Side-chain replacements in a minibinder for a GyrI-like protein

The target is a GyrI-like domain-containing protein from Streptosporangiaceae.

Target sequence: MITVEYRQAMVMDLDGAKGVPEWAEDLWELSDRANVTNWFIATANVGIITSEADEWHRIEVTLELWDGEPPADDVLWARGETVELYSSSGKLHMVGPFGNSSGKLIDLREQARNWLVRANVRPGPGARYSDEQPPEGLETYRLQFWPALP

Starting binder sequence: GIRNLLLEYPRSDREAIDLVEEYFDEEGIPLEVEIEEEGDSLRVRIRIEEENMELLMKAFMMFIFNPPR

Backbone model:
Amino acid sequence: MITVEYRQAMVMDLDGAKGVPEWAEDLWELSDRANVTNWFIATANVGIITSEADEWHRIEVTLELWDGEPPADDVLWARGETVELYSSSGKLHMVGPFGNSSGKLIDLREQARNWLVRANVRPGPGARYSDEQPPEGLETYRLQFWPALP
Amino acid sequence: GIRNLLLEYPRSDREAIDLVEEYFDEEGIPLEVEIEEEGDSLRVRIRIEEENMELLMKAFMMFIFNPPR
């Protein structure tokens, strides 16, 4: 579970900026571009989700590792976007806009390579509201990683 | 107005949180931070003026994504 703030949440390689090549887009420039481009975009070590449901809410994200392109499932998943993401360490986690993270990782089991990442979103199980926390249950996300071809 | 944030971080991010506090103190920008350790996690309560929310996001992301050390 991670919090979306200002419509954004990220998947981020643990190496952060230390593992990015010089061609990598600056994090702030990517964030600005995400606001006016596609709802899922990436550069080295970071991908950004832009939520259409709310500016402030908690989302559940499932991270999957595949050997090759997974089957599309347009019936279950409302939207899909595939991008290329270079990952220096191969270990990634979901990060909120304040750098907040549960610390749970996906281990892609390879270092220093490009991945294809398909992000899907669907309506969540139903909105839950509280006095002190952002709403939950508005959206559910899935990220599927498989090796990019050279 | 005042915004209240309750955020969770892994313990390894404690130094980044301290750097954010130091940055805001050096800039003279009001920021209240309370940190509670809960197992392998840090629960962080923050009070900040809404106008400074974007700067807070940028500071946290800068120190977490590109730690100085």
């Amino acid at each position: 579970m991670i919090t979306v703030e200002y419509r954004q949440a990220m998947v981020m390689d643990l190496d952060g900026a230390k593992g990015v090549p010089e061609w990598a887009e600056d994090l702030w420039e990517l964030s600005d571009r995400a606001n006016v481009t596609n709802w899922f975009i990436a550069t080295a070590n970071v991908g950004i989700i832009t939520s259409e449901a709310d500016e402030w809410h908690r989302i559940e994200v499932t991270l999957e590792l595949w050997d090759g392109e997974p089957p599309a499932d347009d019936v279950l998943w409302a939207r899909g976007e595939t991008v290329e993401l270079y990952s220096s360490s191969g270990k990634l986690h979901m990060v909120g806009p304040f750098g907040n993270s549960s610390g749970k990782l996906i281990d892609l089991r390879e270092q220093a390579r490009n991945w294809l990442v398909r992000a899907n979103v669907r309506p969540g199980p139903g909105a839950r509201y509280s006095d002190e926390q952002p709403p939950e249950g508005l959206e559910t996300y899935r990220l599927q990683f498989w090796p990019a071809l050279p | 107005g005042i915004r209240n944030l309750l955020l969770e971080y892994p313990r390894s991010d404690r130094e980044a949180i301290d750097l954010v506090e130091e940055y805001f103190d050096e800039e003279g920008i009001p920021l209240e931070v309370e940190i509670e350790e809960e197992g392998d996690s840090l629960r962080v309560r923050i009070r900040i003026e809404e106008e400074n929310m974007e700067l807070l996001m940028k500071a946290f992301m800068m120190f977490i994504f590109n730690p100085p050390r």

All structures and binding changes here are computed predictions, not measurements.

Variant 1. Q: Do the binder replacements L5T and Y9F leave the target bound more firmly than the starting design does? A: No, less firmly, the prediction says. In the binder's first strand, T5 keeps leucine's contact with target F98 and adds hydrogen bonds to target E5 and W56. F9, lacking tyrosine's hydroxyl, loses a hydrogen bond to the target F98 backbone and contact with target G99. That may be the cost, though neither replacement is tested alone. The starting design remains the running best.

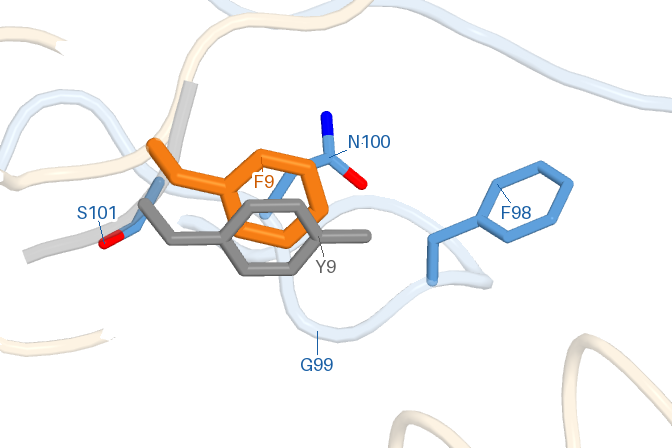
Y9F beside target F98, G99, N100 and S101, with the old side chain gray, the new one orange and target residues blue. Each close-up shows one of several predicted models, with close polar atoms joined by dashes; a bond that most other predictions lack is treated as absent in the text.

Variant 2. Q: What is the expected affinity change for L7Y? A: A decrease. On the same strand, tyrosine lies against target F98 and N100 as leucine does, and adds a hydrogen bond to target E5. Far along the chain, binder N66 loses touch with target A17. The local contacts do not explain the decline, and L7 stays.

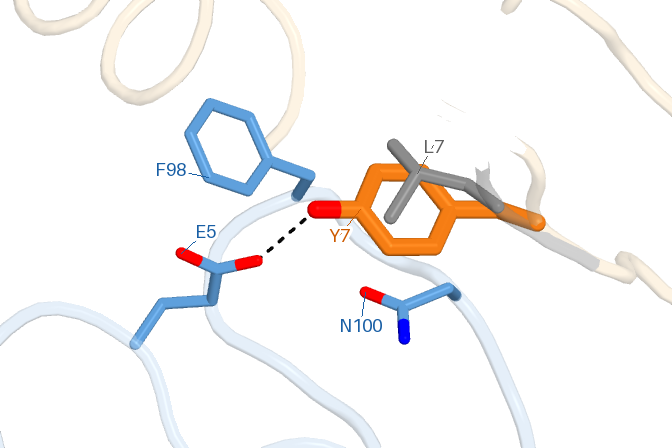
L7Y with target E5, F98 and N100.

Variant 3. Q: Are M53Y and M57F likely to strengthen predicted binding? A: No, they probably weaken it. These positions in the binder's second helix both touch target F98. Y53 adds a hydrogen bond to target E5, and F57 extends its reach to target E5 and Q8. However, the binder shifts, and its E8 loses a backbone hydrogen bond with target S101. The rings may be too bulky together to replace flexible methionines, and neither is kept.

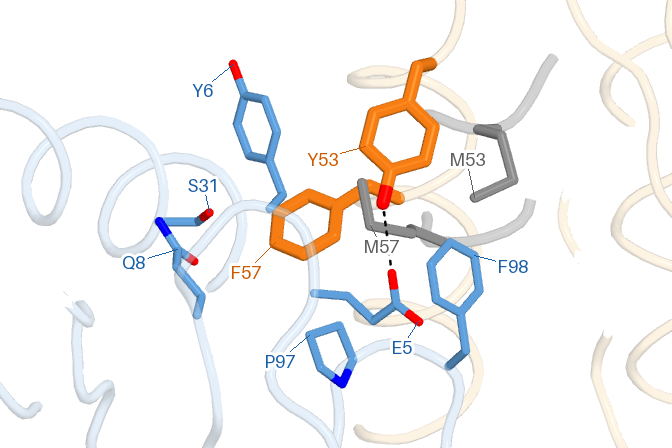
M53Y and M57F with target E5, Y6, Q8, P97 and F98.

Variant 4. Q: Does M53H make the modelled binder–target association less stable? A: No, stability is about the same. Histidine preserves the contact with target F98 and forms a hydrogen bond to target Y6. The gain may be offset by the cost of taking a polar ring out of water. The running best is unchanged.

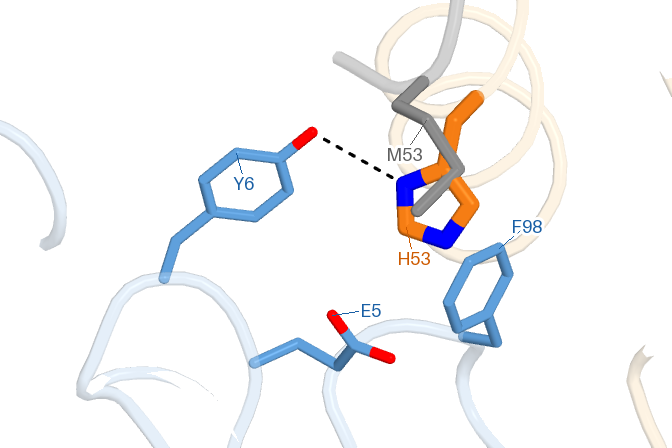
M53H with target E5, Y6 and F98.

Variant 5. Q: Are Y9H and P10Q predicted to hold the target more firmly than the running best? A: No, less firmly. Before the change, Y9 lies along target F98, G99 and N100, while neighboring P10 grazes target S101. The variant cannot be placed reliably on the target, so its contacts offer no explanation. Both replacements are dropped.

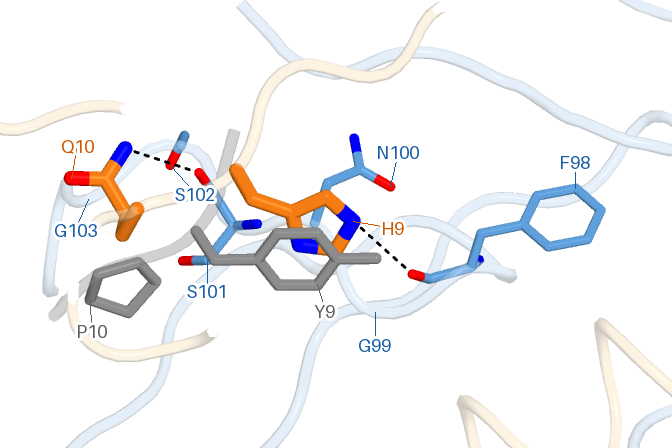
Y9H and P10Q near the target stretch from F98 to G103.

Variant 6. Q: How is affinity expected to change with M53L and F60M? A: It increases. Both helix positions still touch target F98, and binder R3 gains a salt bridge with target E5, although binder F65 loses its backbone hydrogen bond with target A17. Leucine and methionine may fit better around the target's aromatic ring, but their contributions cannot be separated. This becomes the running best.

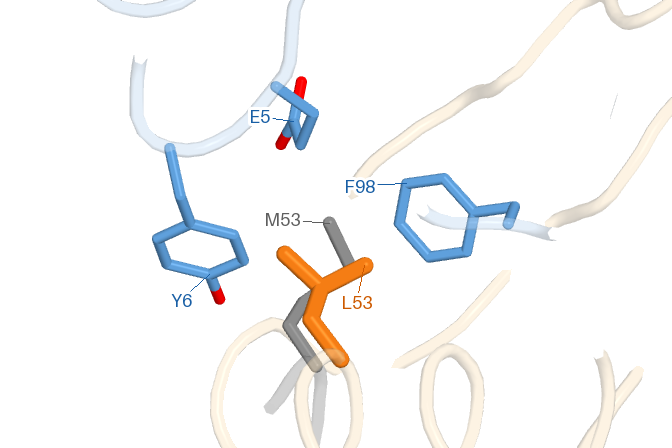
M53L with target E5, Y6 and F98.

Variant 7. Q: Is modelled binding likely to strengthen with F65Y and P68Y? A: Yes, likely. At the end of the second helix, Y65 retains contact with target M12, H93 and V95 and adds a hydrogen bond to the target G99 backbone. In the binder's tail, P68 touches target A17, whereas Y68 reaches target D26 and W28, hydrogen bonding to the latter. Tyrosine's combination of broad ring and polar tip may help at either site. Both are carried forward.

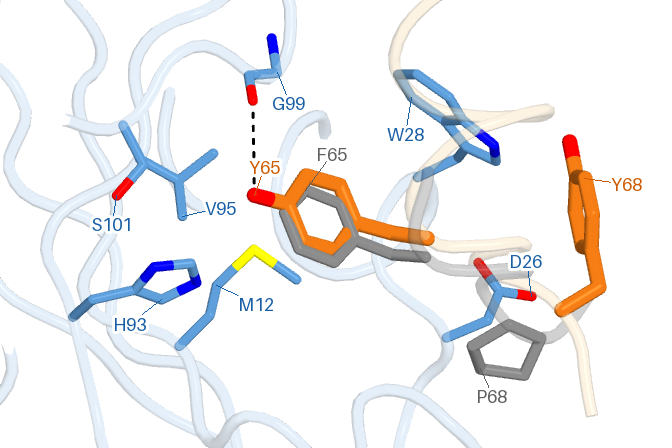
F65Y and P68Y with target M12, D26, W28, H93, V95 and G99.

Variant 8. Q: Is P10E predicted to make the association less stable? A: Yes, less stable. Glutamate turns proline's simple contact with target S101 into a hydrogen bond. Elsewhere, binder Y65 loses its hydrogen bond to target G99, and binder P67 leaves target W28. Those losses may outweigh the gain in this setting, and the running best keeps P10.

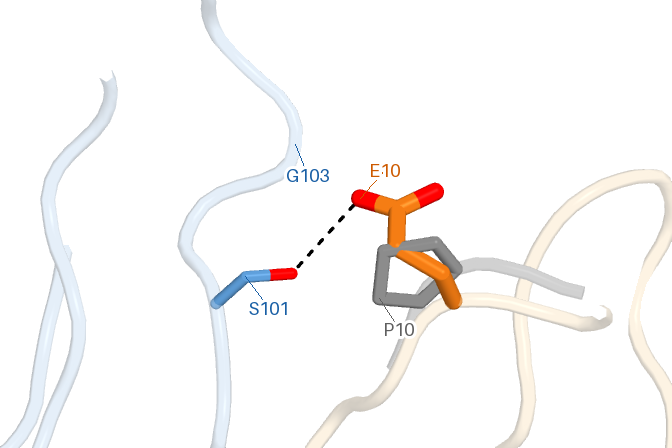
P10E with target S101 and G103.

Variant 9. Q: Does N66G leave the target more firmly bound in the model? A: Yes, more firmly. Asparagine and glycine both merely brush target A17 from the start of the tail, but the neighbors rearrange. Binder Y65 gives up target G99 while gaining contact with target G16 and a backbone hydrogen bond with A17, which binder Y68 now touches too. Glycine's backbone freedom may let the tail settle against this target loop. N66G joins the running best.

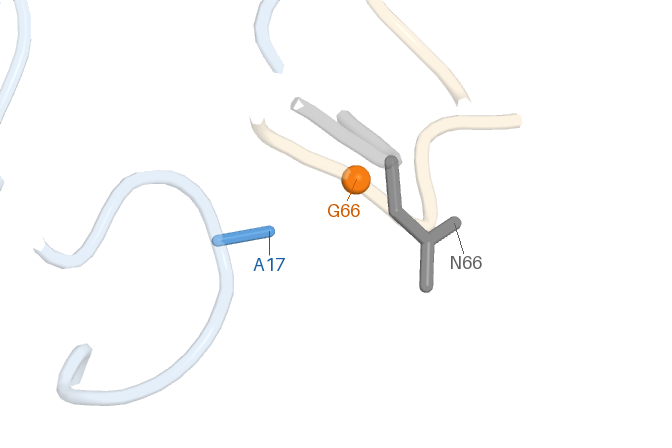
N66G beside target A17.

Variant 10. Q: What affinity change is expected from E8T? A: None to speak of. Threonine loses glutamate's contact with target S102 but preserves the hydrogen bond with target S101. That bond joins backbone to backbone, which probably explains why the side chain matters little here. E8 is retained.

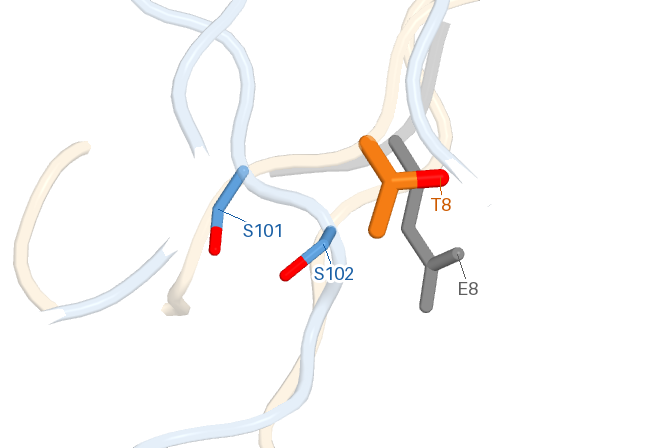
E8T with target S101 and S102.

Variant 11. Q: Are Y9V and Y68H likely to strengthen computed binding? A: No, they probably weaken it greatly. Valine touches target G99 but loses the contact with target N100 and the hydrogen bond to target F98. Histidine finds no lasting partner, where Y68 lies against target A17, D26 and L27. The binder also shifts, perhaps because separate anchors are weakened at once. The running best keeps both tyrosines.

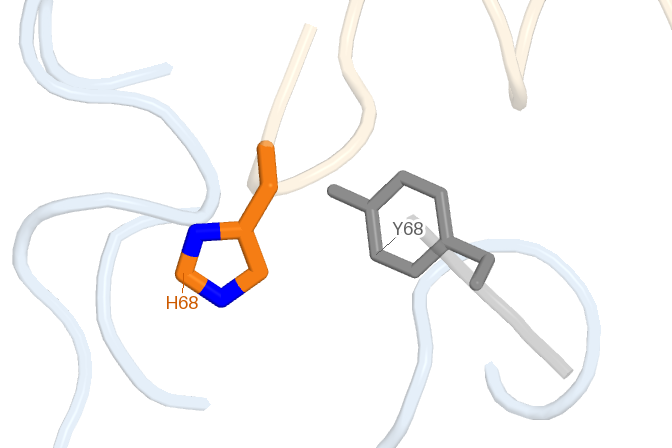
Y68H, with the old binder overlaid on the new pose and no target residue near enough to draw.

Variant 12. Q: Does Y68M destabilize the predicted association? A: Yes, it becomes less stable. Methionine still touches target A17 but loses target D26 and L27. As the only replacement, it suggests that tyrosine's broad ring spans this patch better than a slender hydrophobic chain. Y68 stays.

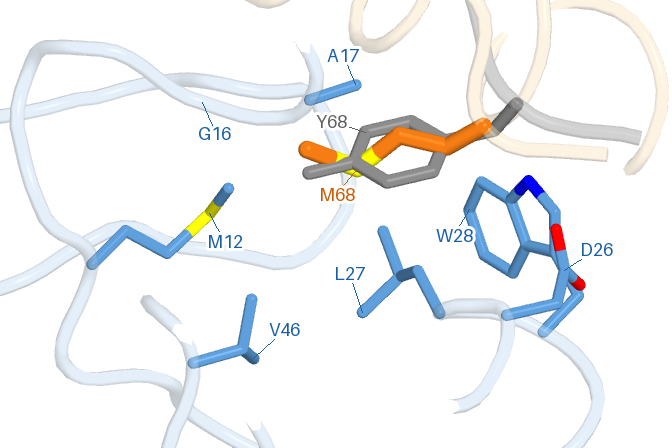
Y68M with target M12, A17, D26, L27 and W28.

Variant 13. Q: With Y65F and G66Q, is the target predicted to be held more firmly? A: No, far less firmly. F65 still touches target M12 and V95 but lacks Y65's hydrogen bonds with target H93 and the A17 backbone. Q66 makes no persistent contact, and binder Y68 and R69 both lose target D26. Removing glycine may unsettle the tail, though the missing hydroxyl could contribute too. Neither is kept.

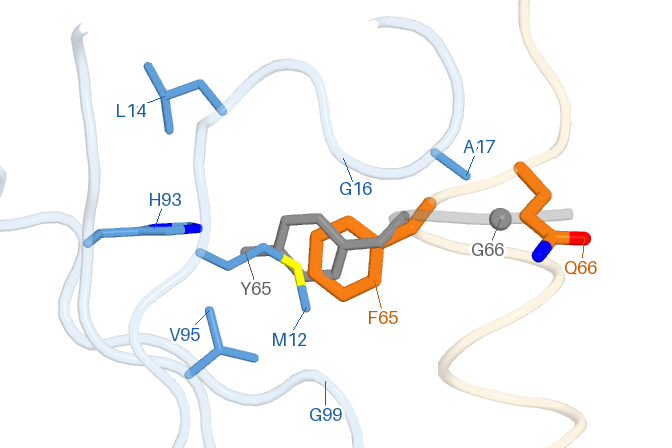
Y65F and G66Q with target M12, G16, A17, H93, V95 and G99.

Variant 14. Q: What is the expected affinity change for P10D with Y65F? A: A decrease. Aspartate only skims target S101, against which proline rests. F65 keeps its contacts with target M12, G16 and V95 and the backbone bond with A17, but cannot hydrogen bond to target H93. Either loss could matter. The drop is smaller than in variant 13, consistent with G66 supporting the tail. The running best stands.

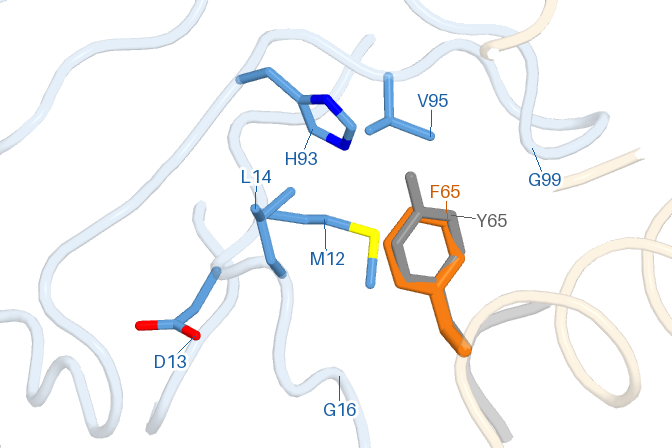
Y65F with target M12, G16, H93, V95 and G99.

Variant 15. Q: Are Y65K and G66N predicted to strengthen binding? A: No, they are expected to weaken it greatly. Neither new residue holds a steady contact, so Y65's hydrogen bonds and its fit against target M12, G16 and V95 disappear. Binder M61 also loses target M12, and binder I64 loses target G99. Charged lysine seems poorly suited to this largely nonpolar patch, and undoing the favorable N66G probably adds to the cost. Both are discarded.

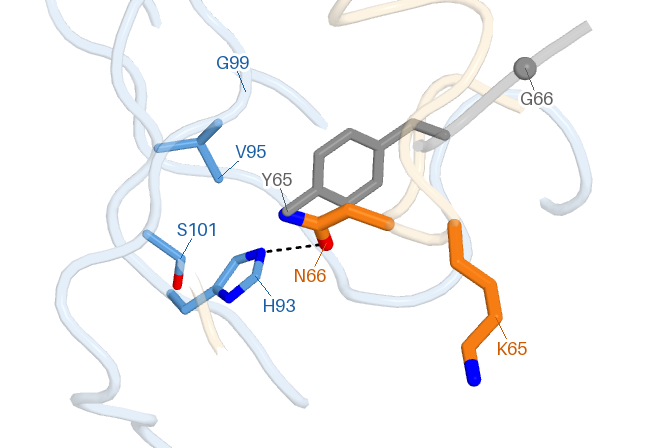
Y65K and G66N with target H93, V95, G99 and S101, the old binder overlaid on the new pose.

Variant 16. Q: Does Y9D make the computed association less stable? A: Yes, far less stable. Short, charged aspartate maintains none of tyrosine's contacts with target F98, G99 and N100. The binder shifts, its L7 leaves target F98 and N100, and its E8 loses the backbone bond with target S101. Y9 appears to hold the whole strand in place, and it stays.

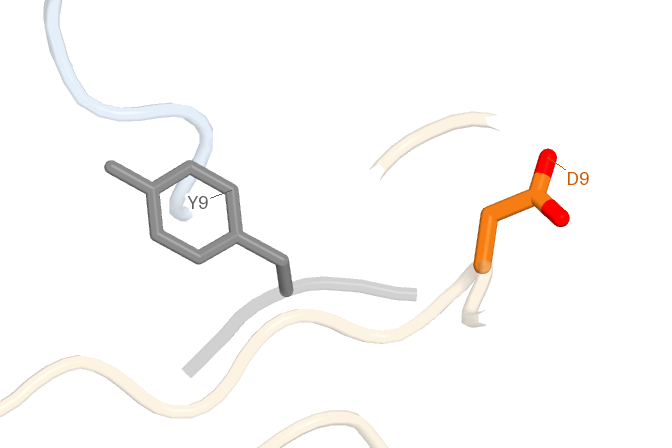
Y9D, with the old binder overlaid on the new pose and no target residue within drawing range.

Variant 17. Q: Do M60K and M61W bind the target more firmly than the running best in the prediction? A: No, much less firmly. K60 still touches target F98 but brings a charge to a hydrophobic cluster. W61 keeps target M10, L27 and W28 and hydrogen bonds to the target P97 backbone, yet loses methionine's contacts with target M12 and V95. The charge, the rigid bulk or both may be responsible. The methionines remain.

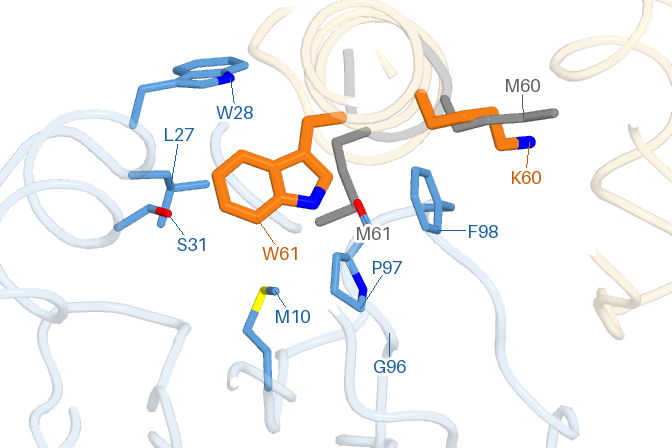
M60K and M61W with target M10, L27, W28, P97 and F98.

Variant 18. Q: What affinity change is expected from P10E, now that the running best carries G66? A: An increase. Glutamate again replaces proline's contact with a hydrogen bond to target S101, while binder E8 loses target S102 and binder M61 loses target M10. The same replacement is unfavorable in variant 8, where binder Y65 loses its bond to target G99. With the tail rearranged, that bond is no longer there to lose, which may explain the reversal. E10 is carried forward.

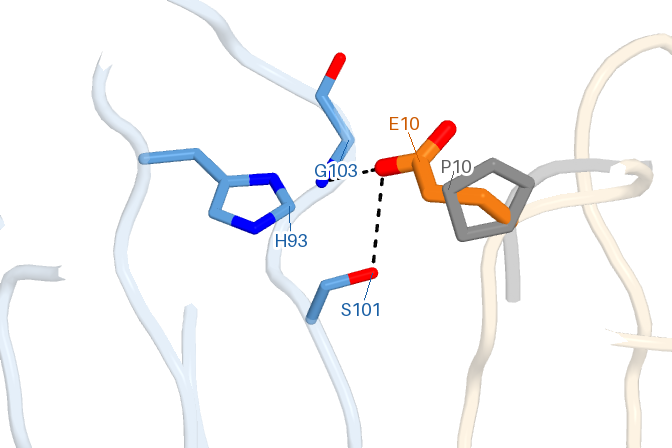
P10E with target H93, S101 and G103.

Variant 19. Q: Is Y9L likely to strengthen predicted binding? A: No, it probably weakens it greatly. Leucine touches target G99 but loses target N100 and cannot hydrogen bond to the target F98 backbone. The binder shifts, and both its E8 and E10 lose their hydrogen bonds with target S101. Hydrophobicity alone seems no substitute for tyrosine's reach and hydroxyl, so Y9 is kept.

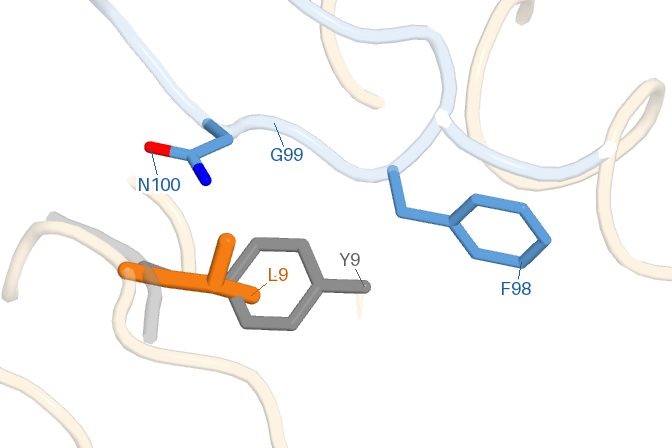
Y9L with target F98, G99 and N100, the old binder overlaid on the new pose.

The best design overall is variant 18, which carries P10E, M53L, F60M, F65Y, N66G and P68Y. It is predicted to bind far better than the starting design, and its interface is modelled with confidence.

Final binder sequence: GIRNLLLEYERSDREAIDLVEEYFDEEGIPLEVEIEEEGDSLRVRIRIEEENLELLMKAMMMFIYGPYR

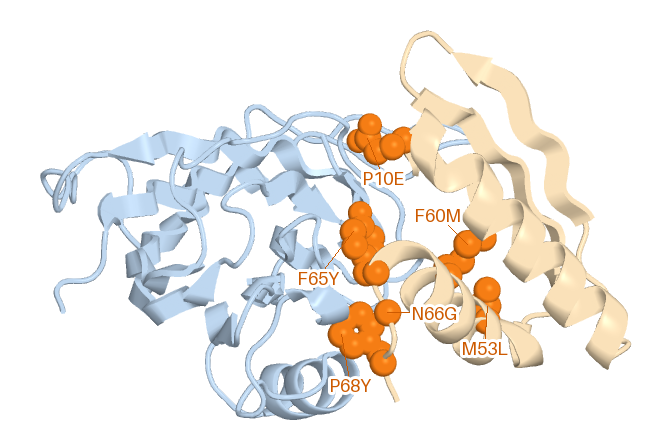
The final complex, with the target pale blue, the binder pale orange and side chains that differ from the start as orange spheres.

For this target, the predictions favor a hydrophobic cradle around its loop residue F98, built from binder L5, L7, L53, L56, M57 and M60, with binder M61 bridging target M12, L27, W28, V95 and P97. Alongside, they favor tyrosine at binder position 9, hydrogen bonding to the target F98 backbone. Binder position 8 bonds with target S101 through its backbone and accepts glutamate or threonine, while glutamate at position 10 helps only in the design carrying G66.

At the binder's far end, the predictions favor Y65 against target M12 and V95 with a hydrogen bond to H93, glycine at 66, and Y68 across target A17, D26 and L27. The evidence for Y65 comes only from paired replacements.

They argue against replacing binder Y9 or Y68 with smaller side chains or restoring a side chain at 66. Paired replacements also caution against added aromatic bulk at 57 and 61 and lysine at 60 and 65. An extra hydrogen bond does not by itself improve predicted binding, especially when the existing anchors loosen.